Nanobody replacements against S-adenosylmethionine decarboxylase proenzyme

The target is S-adenosylmethionine decarboxylase proenzyme from Bacillales: MDTMGRHVISELWGCDFDKLNDMEFIEKTFVDAALKSGAEIREVAFHKFAPQGVSGVVIISESHLTIHSFPEHGYASIDVYTCGHLDPTIAADYIAEALGAQTRETIELPRGMGPIEIKQAKAL

The starting binder is a nanobody, numbered sequentially along its chain: QLQLVESGGGLVQAGGSLRLSCTASGSVRRQGWFRQGPGKEREFVAYIFVSDGTIYYADSVKGRFTISRDNAKNTLYLQMNSLKSEDTAVYYCAADSLNAPSFNVWGKGTRVTVSS

The two are predicted to dock like this:
């Protein structure tokens, strides 16, 4: 393994308001994504804000998955950070599909390689 | 204020079965089981959403363990079949109340020992 970890950051646009404002749905989506990618779950924490929006994290043995949603804009910020042999794009793709993102922008950062360079990851 | 009381732990031979119970003293949003083996970190086993019964299992226990809940008794169960020595651990019941962001209430644990 040439890196300490792979860190995918995605901008999800055009998501449904009700899905982005549903804390239990988002938690289930993230837990499903983590398990689908082969990750071992350590901790799950999600919070619903007033008047809307959800923030949360699934901590896995090899790092984490996170979200902050902005239902009023149909937008969610997510990141999937995995170590070892895990492929973070599996969970990132699953989450984008489940939230109904109509478009997305994605960057992948190799972590633990020295200086950080921002490189274009996969586009939708 | 919310309290969780586990029971059902014990000594069992490999290949055997045990059933754990956990009664909650008040309303919970999620309820589940975690375990900590000798010299290991605490790990997720299974949990259930009270609202709709959605269940998640750790890969290491899928097909062998079954989680269920009796809502009238406010009691969570873990049926453990085909037990292996690596299942030896203290099993903790955990839950969160409405609006809590994480599992914030923990039982004292019940010990399960699987002999080979």
């Amino acid at each position: 393994m040439d890196t300490m970890g792979r860190h995918v950051i995605s901008e999800l646009w055009g998501c449904d308001f009700d899905k982005l404002n549903d804390m239990e749905f988002i938690e289930k989506t993230f837990v499903d994504a983590a398990l689908k990618s082969g990750a071992e779950i350590r901790e799950v924490a999600f919070h619903k804000f007033a008047p809307q929006g959800v923030s949360g994290v699934v901590i896995i043995s090899e790092s984490h998955l996170t979200i902050h949603s902005f239902p009023e804009h149909g937008y969610a910020s997510i990141d999937v950070y995995t170590c070892g042999h895990l492929d973070p794009t599996i969970a990132a793709d699953y989450i984008a599909e489940a939230l109904g993102a109509q478009t997305r922008e994605t960057i992948e950062l190799p972590r633990g390689m020295g200086p950080i360079e921002i490189k274009q990851a996969k586009a939708l | 204020q919310l309290q969780l009381v586990e029971s059902g732990g014990g000594l069992v031979q490999a290949g055997g079965s045990l059933r754990l119970s956990c009664t909650a003293s008040g309303s919970v949003r999620r309820q589940g089981w975690f375990r900590q083996g000798p010299g290991k970190e605490r790990e997720f086993v299974a949990y259930i959403f009270v609202s709709d019964g959605t269940i998640y299992y750790a890969d290491s226990v899928k097909g062998r363990f079954t989680i269920s809940r009796d809502n009238a008794k406010n009691t969570l169960y873990l049926q453990m079949n085909s037990l292996k020595s690596e299942d030896t651990a203290v099993y903790y019941c955990a839950a969160d109340s409405l609006n809590a962001p994480s599992f914030n209430v923990w039982g004292k644990g019940t010990r399960v020992t699987v002999s080979s």

All structures and binding outcomes here come from computation, not from measurement.

1. Would the candidate with threonine in place of Phe103 bind better or worse than the starting design? Prediction: far better, and it becomes the working design. Phe103 has no steady target contact and threonine only grazes target Ala45, so direct contacts explain little. Elsewhere, binder Phe44 gains packing on target Leu35 and a backbone hydrogen bond with target Ile41, while binder Tyr47, Tyr56 and Pro101 lose hydrogen bonds. Removing the bulky ring may let the interface settle differently.

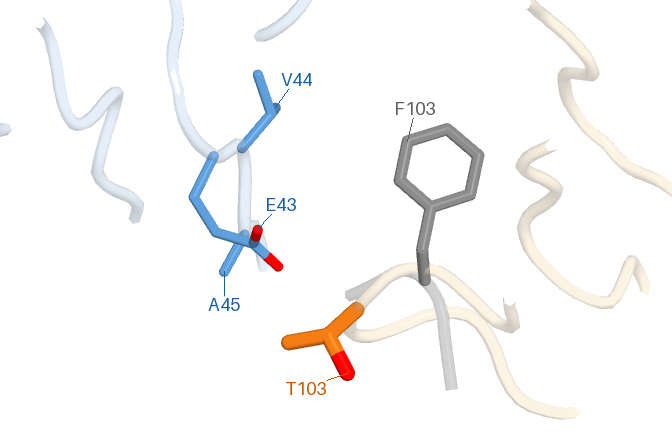
Threonine in place of Phe103 near target Glu43, Val44 and Ala45, with the old side chain gray, the new one orange and target residues blue. The close-ups each come from a single predicted structure, whose polar contacts are dashed; the text counts only contacts that most of the models share.

2. How would methionine in place of Tyr56 change the binder's engagement with the target? Prediction: it strengthens engagement, and joins Thr103 in the working design. Tyrosine lies against Lys28, Val31, Asp32 and Leu35 of a target helix and hydrogen-bonds to the Lys28 backbone. Methionine keeps only the packing on Lys28 and Val31. The gain is not obvious from the contacts, though a flexible, nonpolar chain may fit that patch more comfortably.

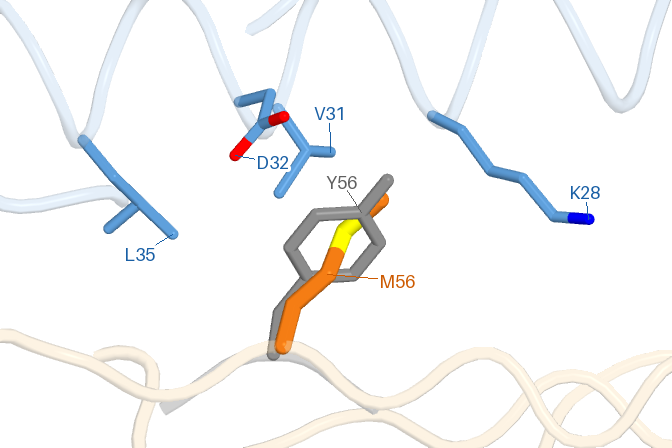
Methionine in place of Tyr56, with target Lys28, Val31, Asp32 and Leu35.

3. What does methionine in place of Phe49 do to recognition of the target? Prediction: recognition suffers greatly, so the working design keeps Phe49. The ring rests on Glu24, Glu27 and Lys28 of the target helix, whereas methionine misses Glu27. New contacts by binder Arg30, Tyr47 and Met56 do not compensate. A broad ring probably covers the carbon stretches of these charged side chains better than a slender chain does.

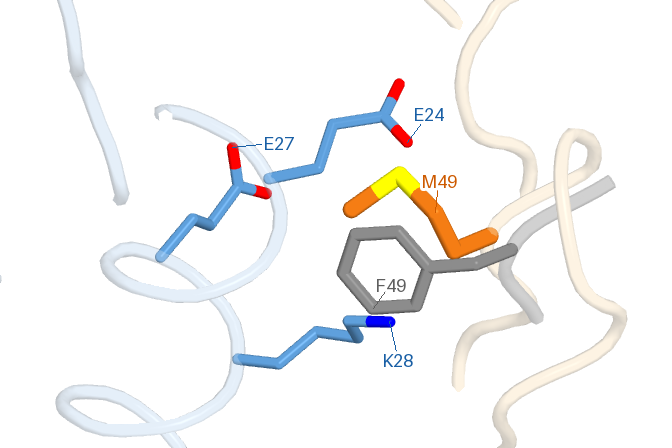
Methionine in place of Phe49, with target Glu24, Glu27 and Lys28.

4. Should the candidate with leucine in place of Arg29 bind worse than the working design? Prediction: yes, far worse. Arginine packs against target Met23 and forms salt bridges with target Glu24 and Glu27. The candidate cannot be placed reliably on the target, so its contacts are unknown, but losing a positive charge beside these glutamates is a likely cause.

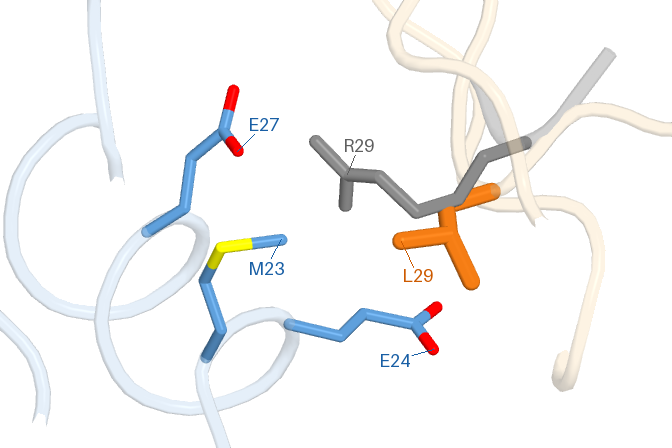
Leucine in place of Arg29, with target Met23, Glu24 and Glu27.

5. Leucine in place of the binder's Tyr47: keep or toss? Prediction: toss, as binding worsens. Tyrosine only brushes target Glu27 and Val44, and leucine makes no lasting target contact. Such light contacts hardly explain the loss, though the ring may also support neighbouring binder side chains.

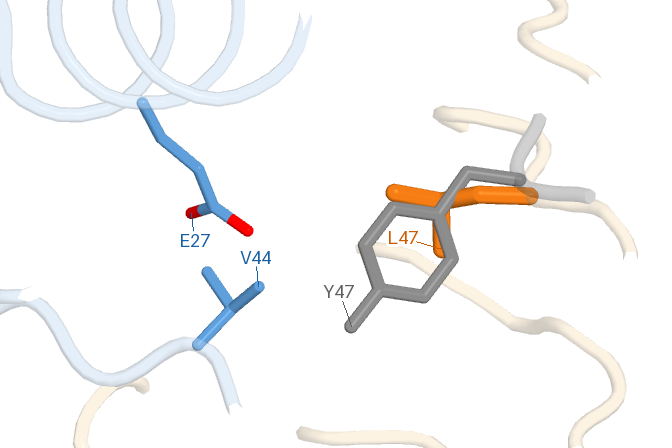
Leucine in place of Tyr47, with target Glu27 and Val44.

6. Would the candidate with histidine in place of Arg29 bind better or worse than the working design? Prediction: far worse. Histidine rests against target Glu24 but lacks arginine's salt bridges and its packing on target Met23. Binder Pro101 also leaves Met23, although binder Ser102 gains a backbone hydrogen bond with target Phe46. Shorter and mostly uncharged at neutral pH, histidine seems a poor partner for this acidic patch.

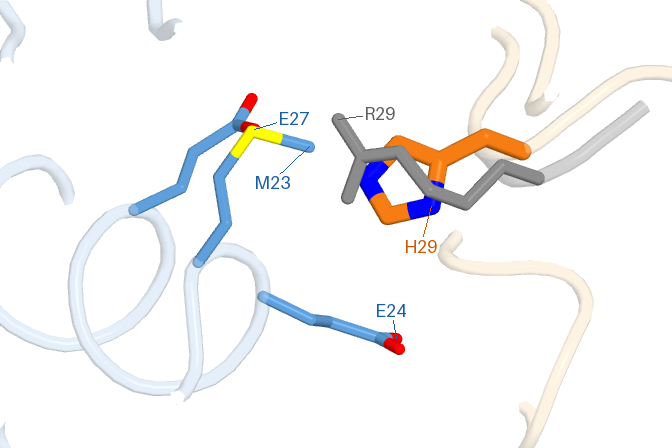
Histidine in place of Arg29, with target Met23, Glu24 and Glu27.

7. How would aspartate in place of Phe49 change the binder's engagement? Prediction: it weakens engagement sharply, and no dependable bound arrangement emerges. The replacement removes the ring that covers target Glu24, Glu27 and Lys28. It would also bring a negative charge close to the glutamates, so repulsion may add to the lost packing.

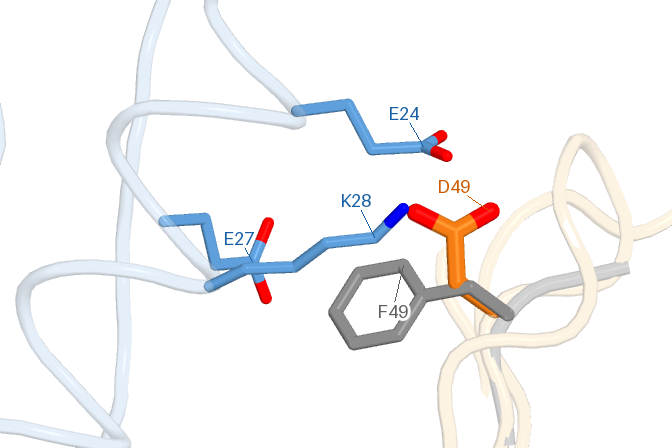
Aspartate in place of Phe49, laid onto the earlier design's pose, with target Glu24, Glu27 and Lys28.

8. What is the effect of leucine in place of Arg30 on how well the binder recognises the target? Prediction: recognition suffers. Arginine lies along target Glu27 and forms a salt bridge with it, while leucine scarcely reaches that residue. Both length and positive charge appear useful here.

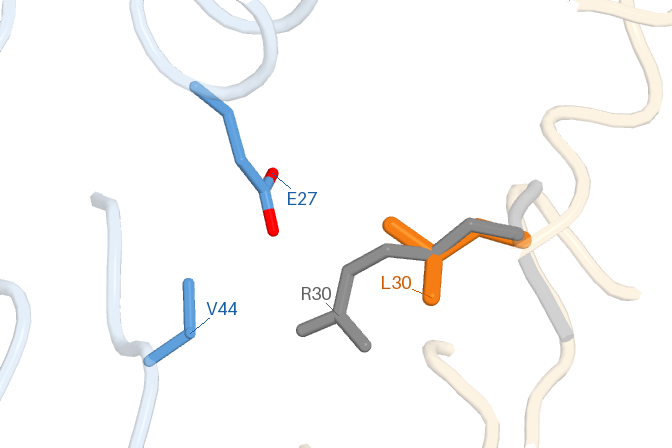
Leucine in place of Arg30, with target Glu27 and Val44.

9. Should the candidate with asparagine in place of Arg30 bind worse than the working design? Prediction: yes, far worse. A hydrogen bond to target Glu27 replaces arginine's salt bridge and packing. Binder Asn104 gains a hydrogen bond to the backbone of target Val44, while binder Pro101 loses target Met23. A short, neutral amide apparently cannot stand in for the charge pair, even when it reaches the same partner.

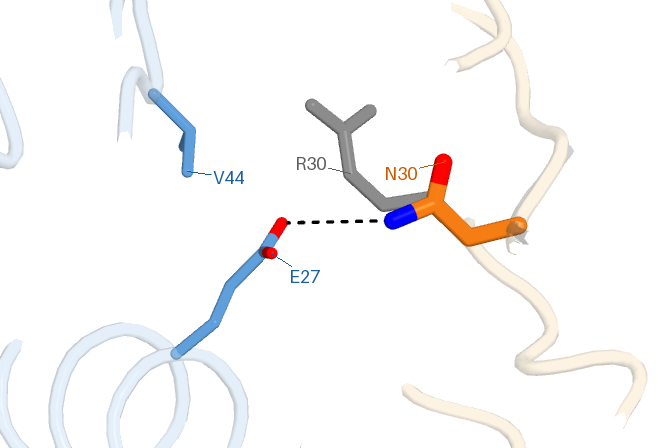
Asparagine in place of Arg30, with target Glu27 and Val44.

10. Arginine in place of the binder's Phe49: keep or toss? Prediction: toss, as binding worsens greatly. A positive charge might seem suited to target Glu24 and Glu27, but phenylalanine also packs on target Lys28, which could repel it. The candidate has no trustworthy pose to inspect, though the outcome suggests that the ring's shape matters more than added charge.

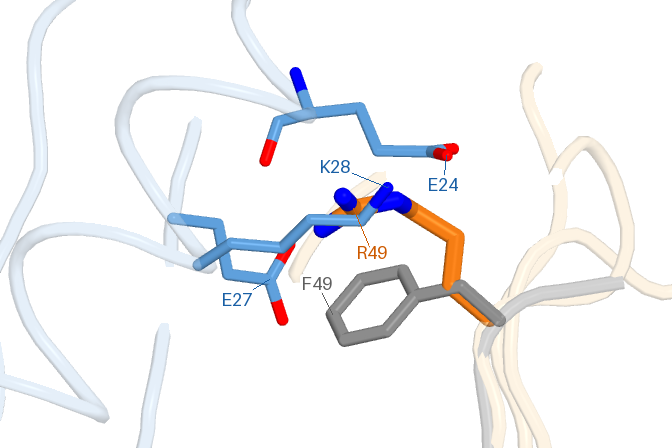
Arginine in place of Phe49, laid onto the earlier design's pose, with target Glu24, Glu27 and Lys28.

11. Would the candidate with isoleucine in place of Phe49 bind better or worse than the working design? Prediction: far worse, with its position on the target uncertain. Isoleucine is nonpolar, but its short, branched chain lacks the flat face that phenylalanine lays on target Glu24, Glu27 and Lys28. Hydrophobicity alone seems insufficient.

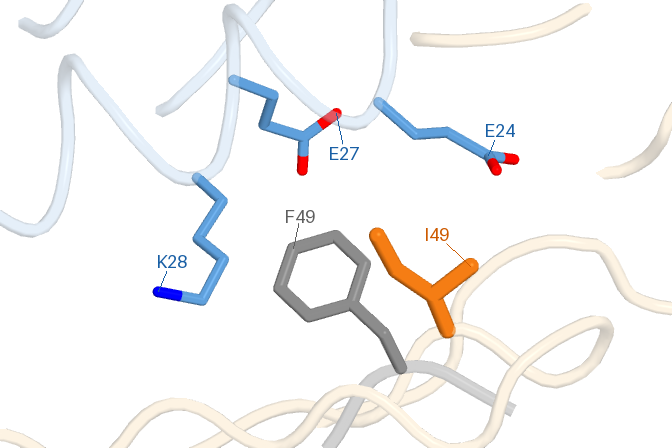
Isoleucine in place of Phe49, with target Glu24, Glu27 and Lys28.

12. How would tryptophan in place of Thr54 change the binder's engagement? Prediction: it weakens engagement. Threonine packs against target Lys28 and hydrogen-bonds to it. The candidate adopts a different pose, with tryptophan against target Lys36, Asp93 and Tyr94 and hydrogen-bonded to target Glu97. The large ring may not fit the original arrangement, and its new contacts do not appear to make up for leaving it.

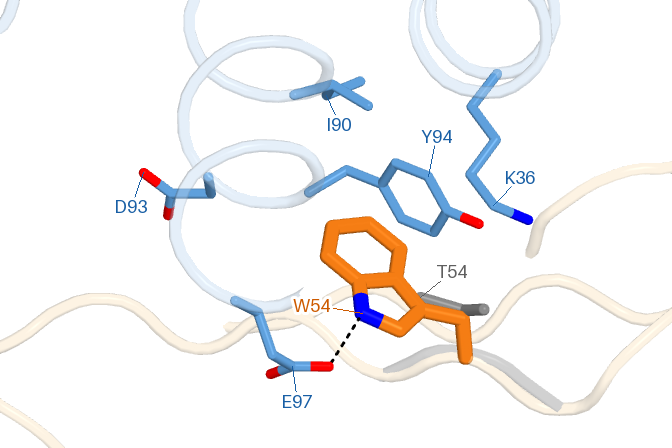
Tryptophan in place of Thr54, with the old binder laid onto the new pose and target Lys36, Ile90, Asp93, Tyr94 and Glu97.

13. What does glycine in place of the binder's Ser102 do to recognition? Prediction: recognition improves, and Gly102 joins Met56 and Thr103 in the working design. Serine only skims target Phe46, whereas glycine forms a backbone-to-backbone hydrogen bond with this strand residue. With no side chain and more backbone freedom, glycine probably lets the binder's loop approach the strand more easily.

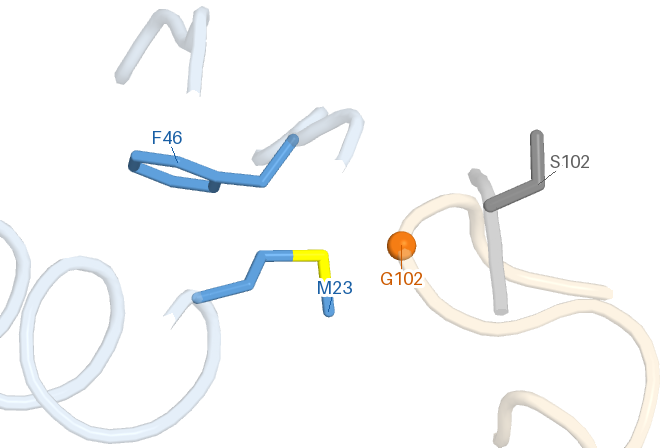
Glycine in place of Ser102, with target Met23 and Phe46.

14. Should the candidate with isoleucine in place of Arg30 bind worse than the working design? Prediction: yes, worse. The salt bridge and packing with target Glu27 give way to a faint touch, although binder Thr103 now packs on target Ala45. As with leucine, the missing charge pair is the likely cost.

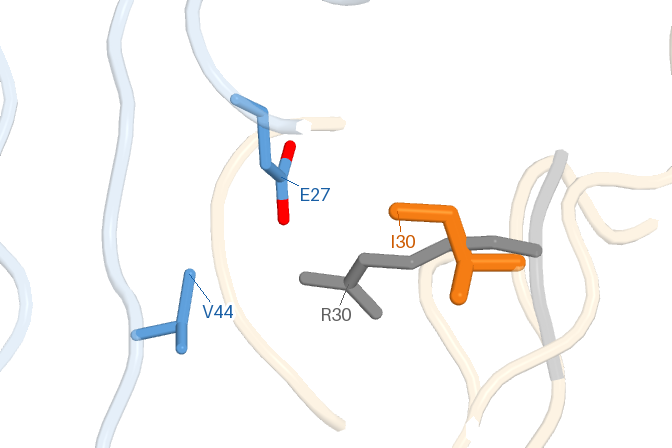
Isoleucine in place of Arg30, with target Glu27 and Val44.

15. Tryptophan in place of the binder's Gly102: keep or toss? Prediction: toss, as binding becomes much worse. Tryptophan lies against target His47, but the backbone hydrogen bond with target Phe46 disappears. Extra contacts by binder Arg29, Arg30 and Tyr47 do not rescue the candidate. The bulk probably holds the loop's backbone away from the strand.

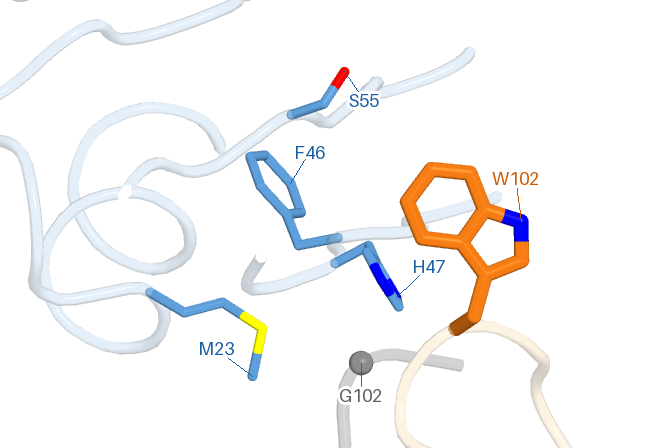
Tryptophan in place of Gly102, with target Met23, Phe46, His47 and Ser55.

16. Would the candidate with methionine in place of Arg29 bind better or worse than the working design? Prediction: far worse. Methionine just grazes target Glu24, giving up the salt bridges to target Glu24 and Glu27 and the packing on target Met23. Since it is long and flexible like arginine, the result points again to charge.

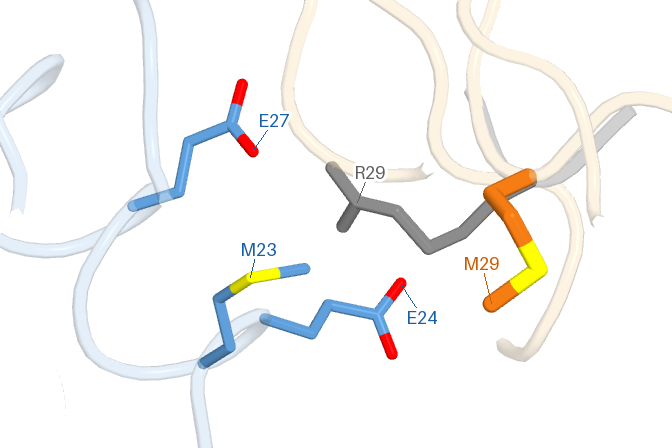
Methionine in place of Arg29, with target Met23, Glu24 and Glu27.

17. How would isoleucine in place of Phe49 change engagement now that the binder carries Gly102? Prediction: it again weakens engagement greatly, and the bound arrangement remains unresolved. The loop's hydrogen bond to the target strand apparently cannot offset removing the ring from target Glu24, Glu27 and Lys28.

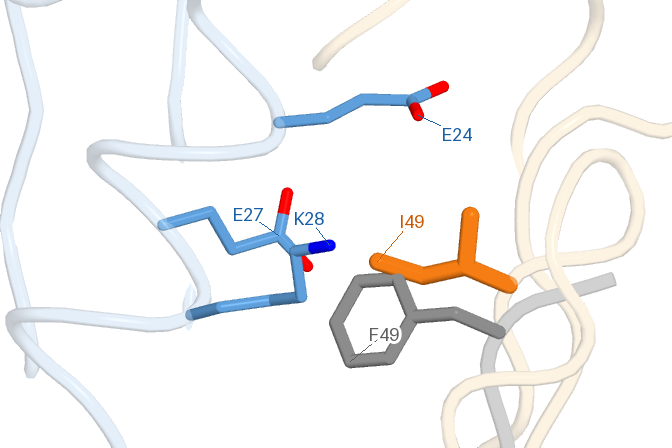
Isoleucine in place of Phe49, beside target Glu24, Glu27 and Lys28.

18. What is the effect of asparagine in place of the binder's Phe49 on recognition? Prediction: recognition suffers greatly, and the candidate cannot be positioned with confidence. Asparagine resembles aspartate without the negative charge, so repulsion is not needed to explain a loss here. The common thread is more likely the missing aromatic surface against the target helix.

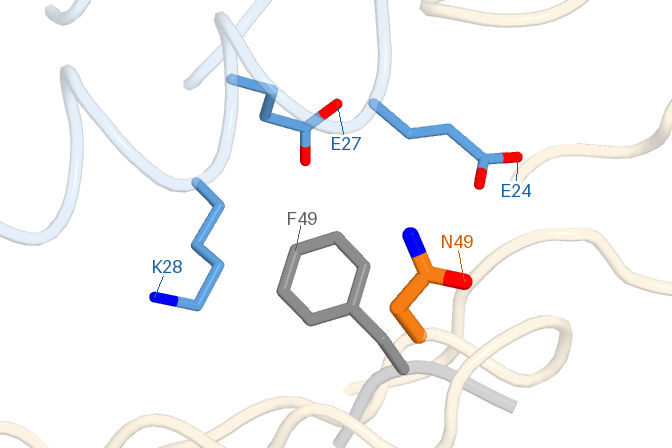
Asparagine in place of Phe49, with target Glu24, Glu27 and Lys28.

19. Should the candidate with tyrosine in place of Gly102 bind worse than the working design? Prediction: yes, far worse. Tyrosine packs against target Met23, Phe46 and His47 but forfeits the backbone hydrogen bond with Phe46. As with tryptophan, added side-chain contact seems a poor trade for a close backbone approach.

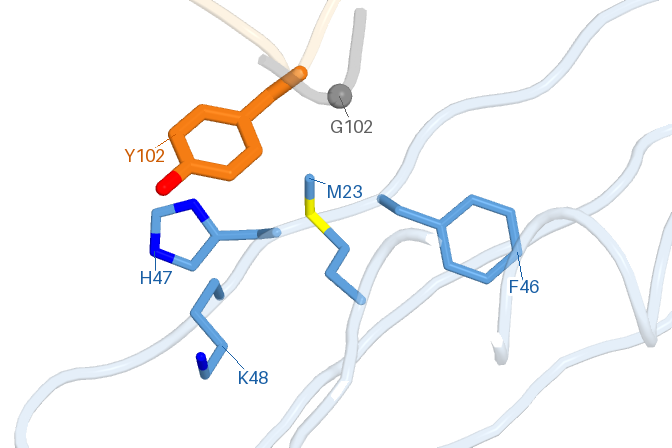
Tyrosine in place of Gly102, with target Met23, Phe46, His47 and Lys48.

The best design overall is candidate 13, with methionine in place of Tyr56, glycine in place of Ser102 and threonine in place of Phe103. It is predicted to bind far better than the starting design, and its interface is modelled with confidence.

Its sequence is: QLQLVESGGGLVQAGGSLRLSCTASGSVRRQGWFRQGPGKEREFVAYIFVSDGTIMYADSVKGRFTISRDNAKNTLYLQMNSLKSEDTAVYYCAADSLNAPGTNVWGKGTRVTVSS

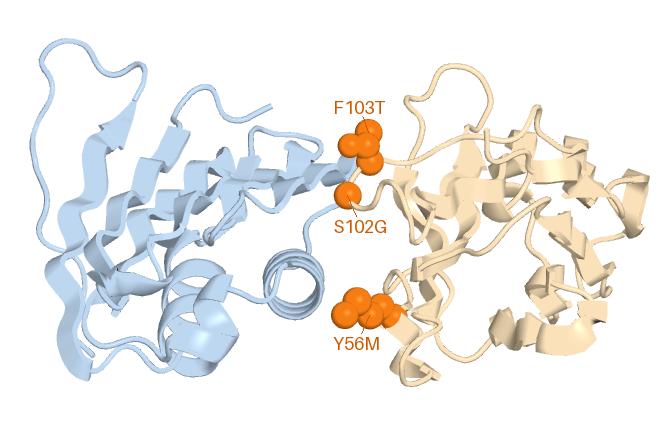
The whole final complex, with the target pale blue, the binder pale orange and the side chains that differ from the start as orange spheres.

Against this target, the predictions favor a binder that meets the helix with both charge and shape. Binder Arg29 pairs with target Glu24 and Glu27, and binder Arg30 with Glu27, so both positions appear to need a long, positive side chain. Binder Phe49 supplies a flat ring across target Glu24, Glu27 and Lys28. Nearby, the predictions prefer flexible methionine at binder position 56, compact threonine at 54 and tyrosine at 47. Binder Phe44 on target Leu35 and Ile41, and the salt bridges from binder Glu41 to target Arg42 and binder Asp52 to target Lys28, also belong to the modelled interface, though no candidate tests them.

Beside the target strand, the predictions favor small residues: glycine at binder position 102 for backbone pairing with target Phe46, and threonine at 103. They argue against bulky rings at binder positions 54, 102 and 103, neutral replacements for either arginine, and giving up the ring at 49, even when the exchange brings new contacts elsewhere.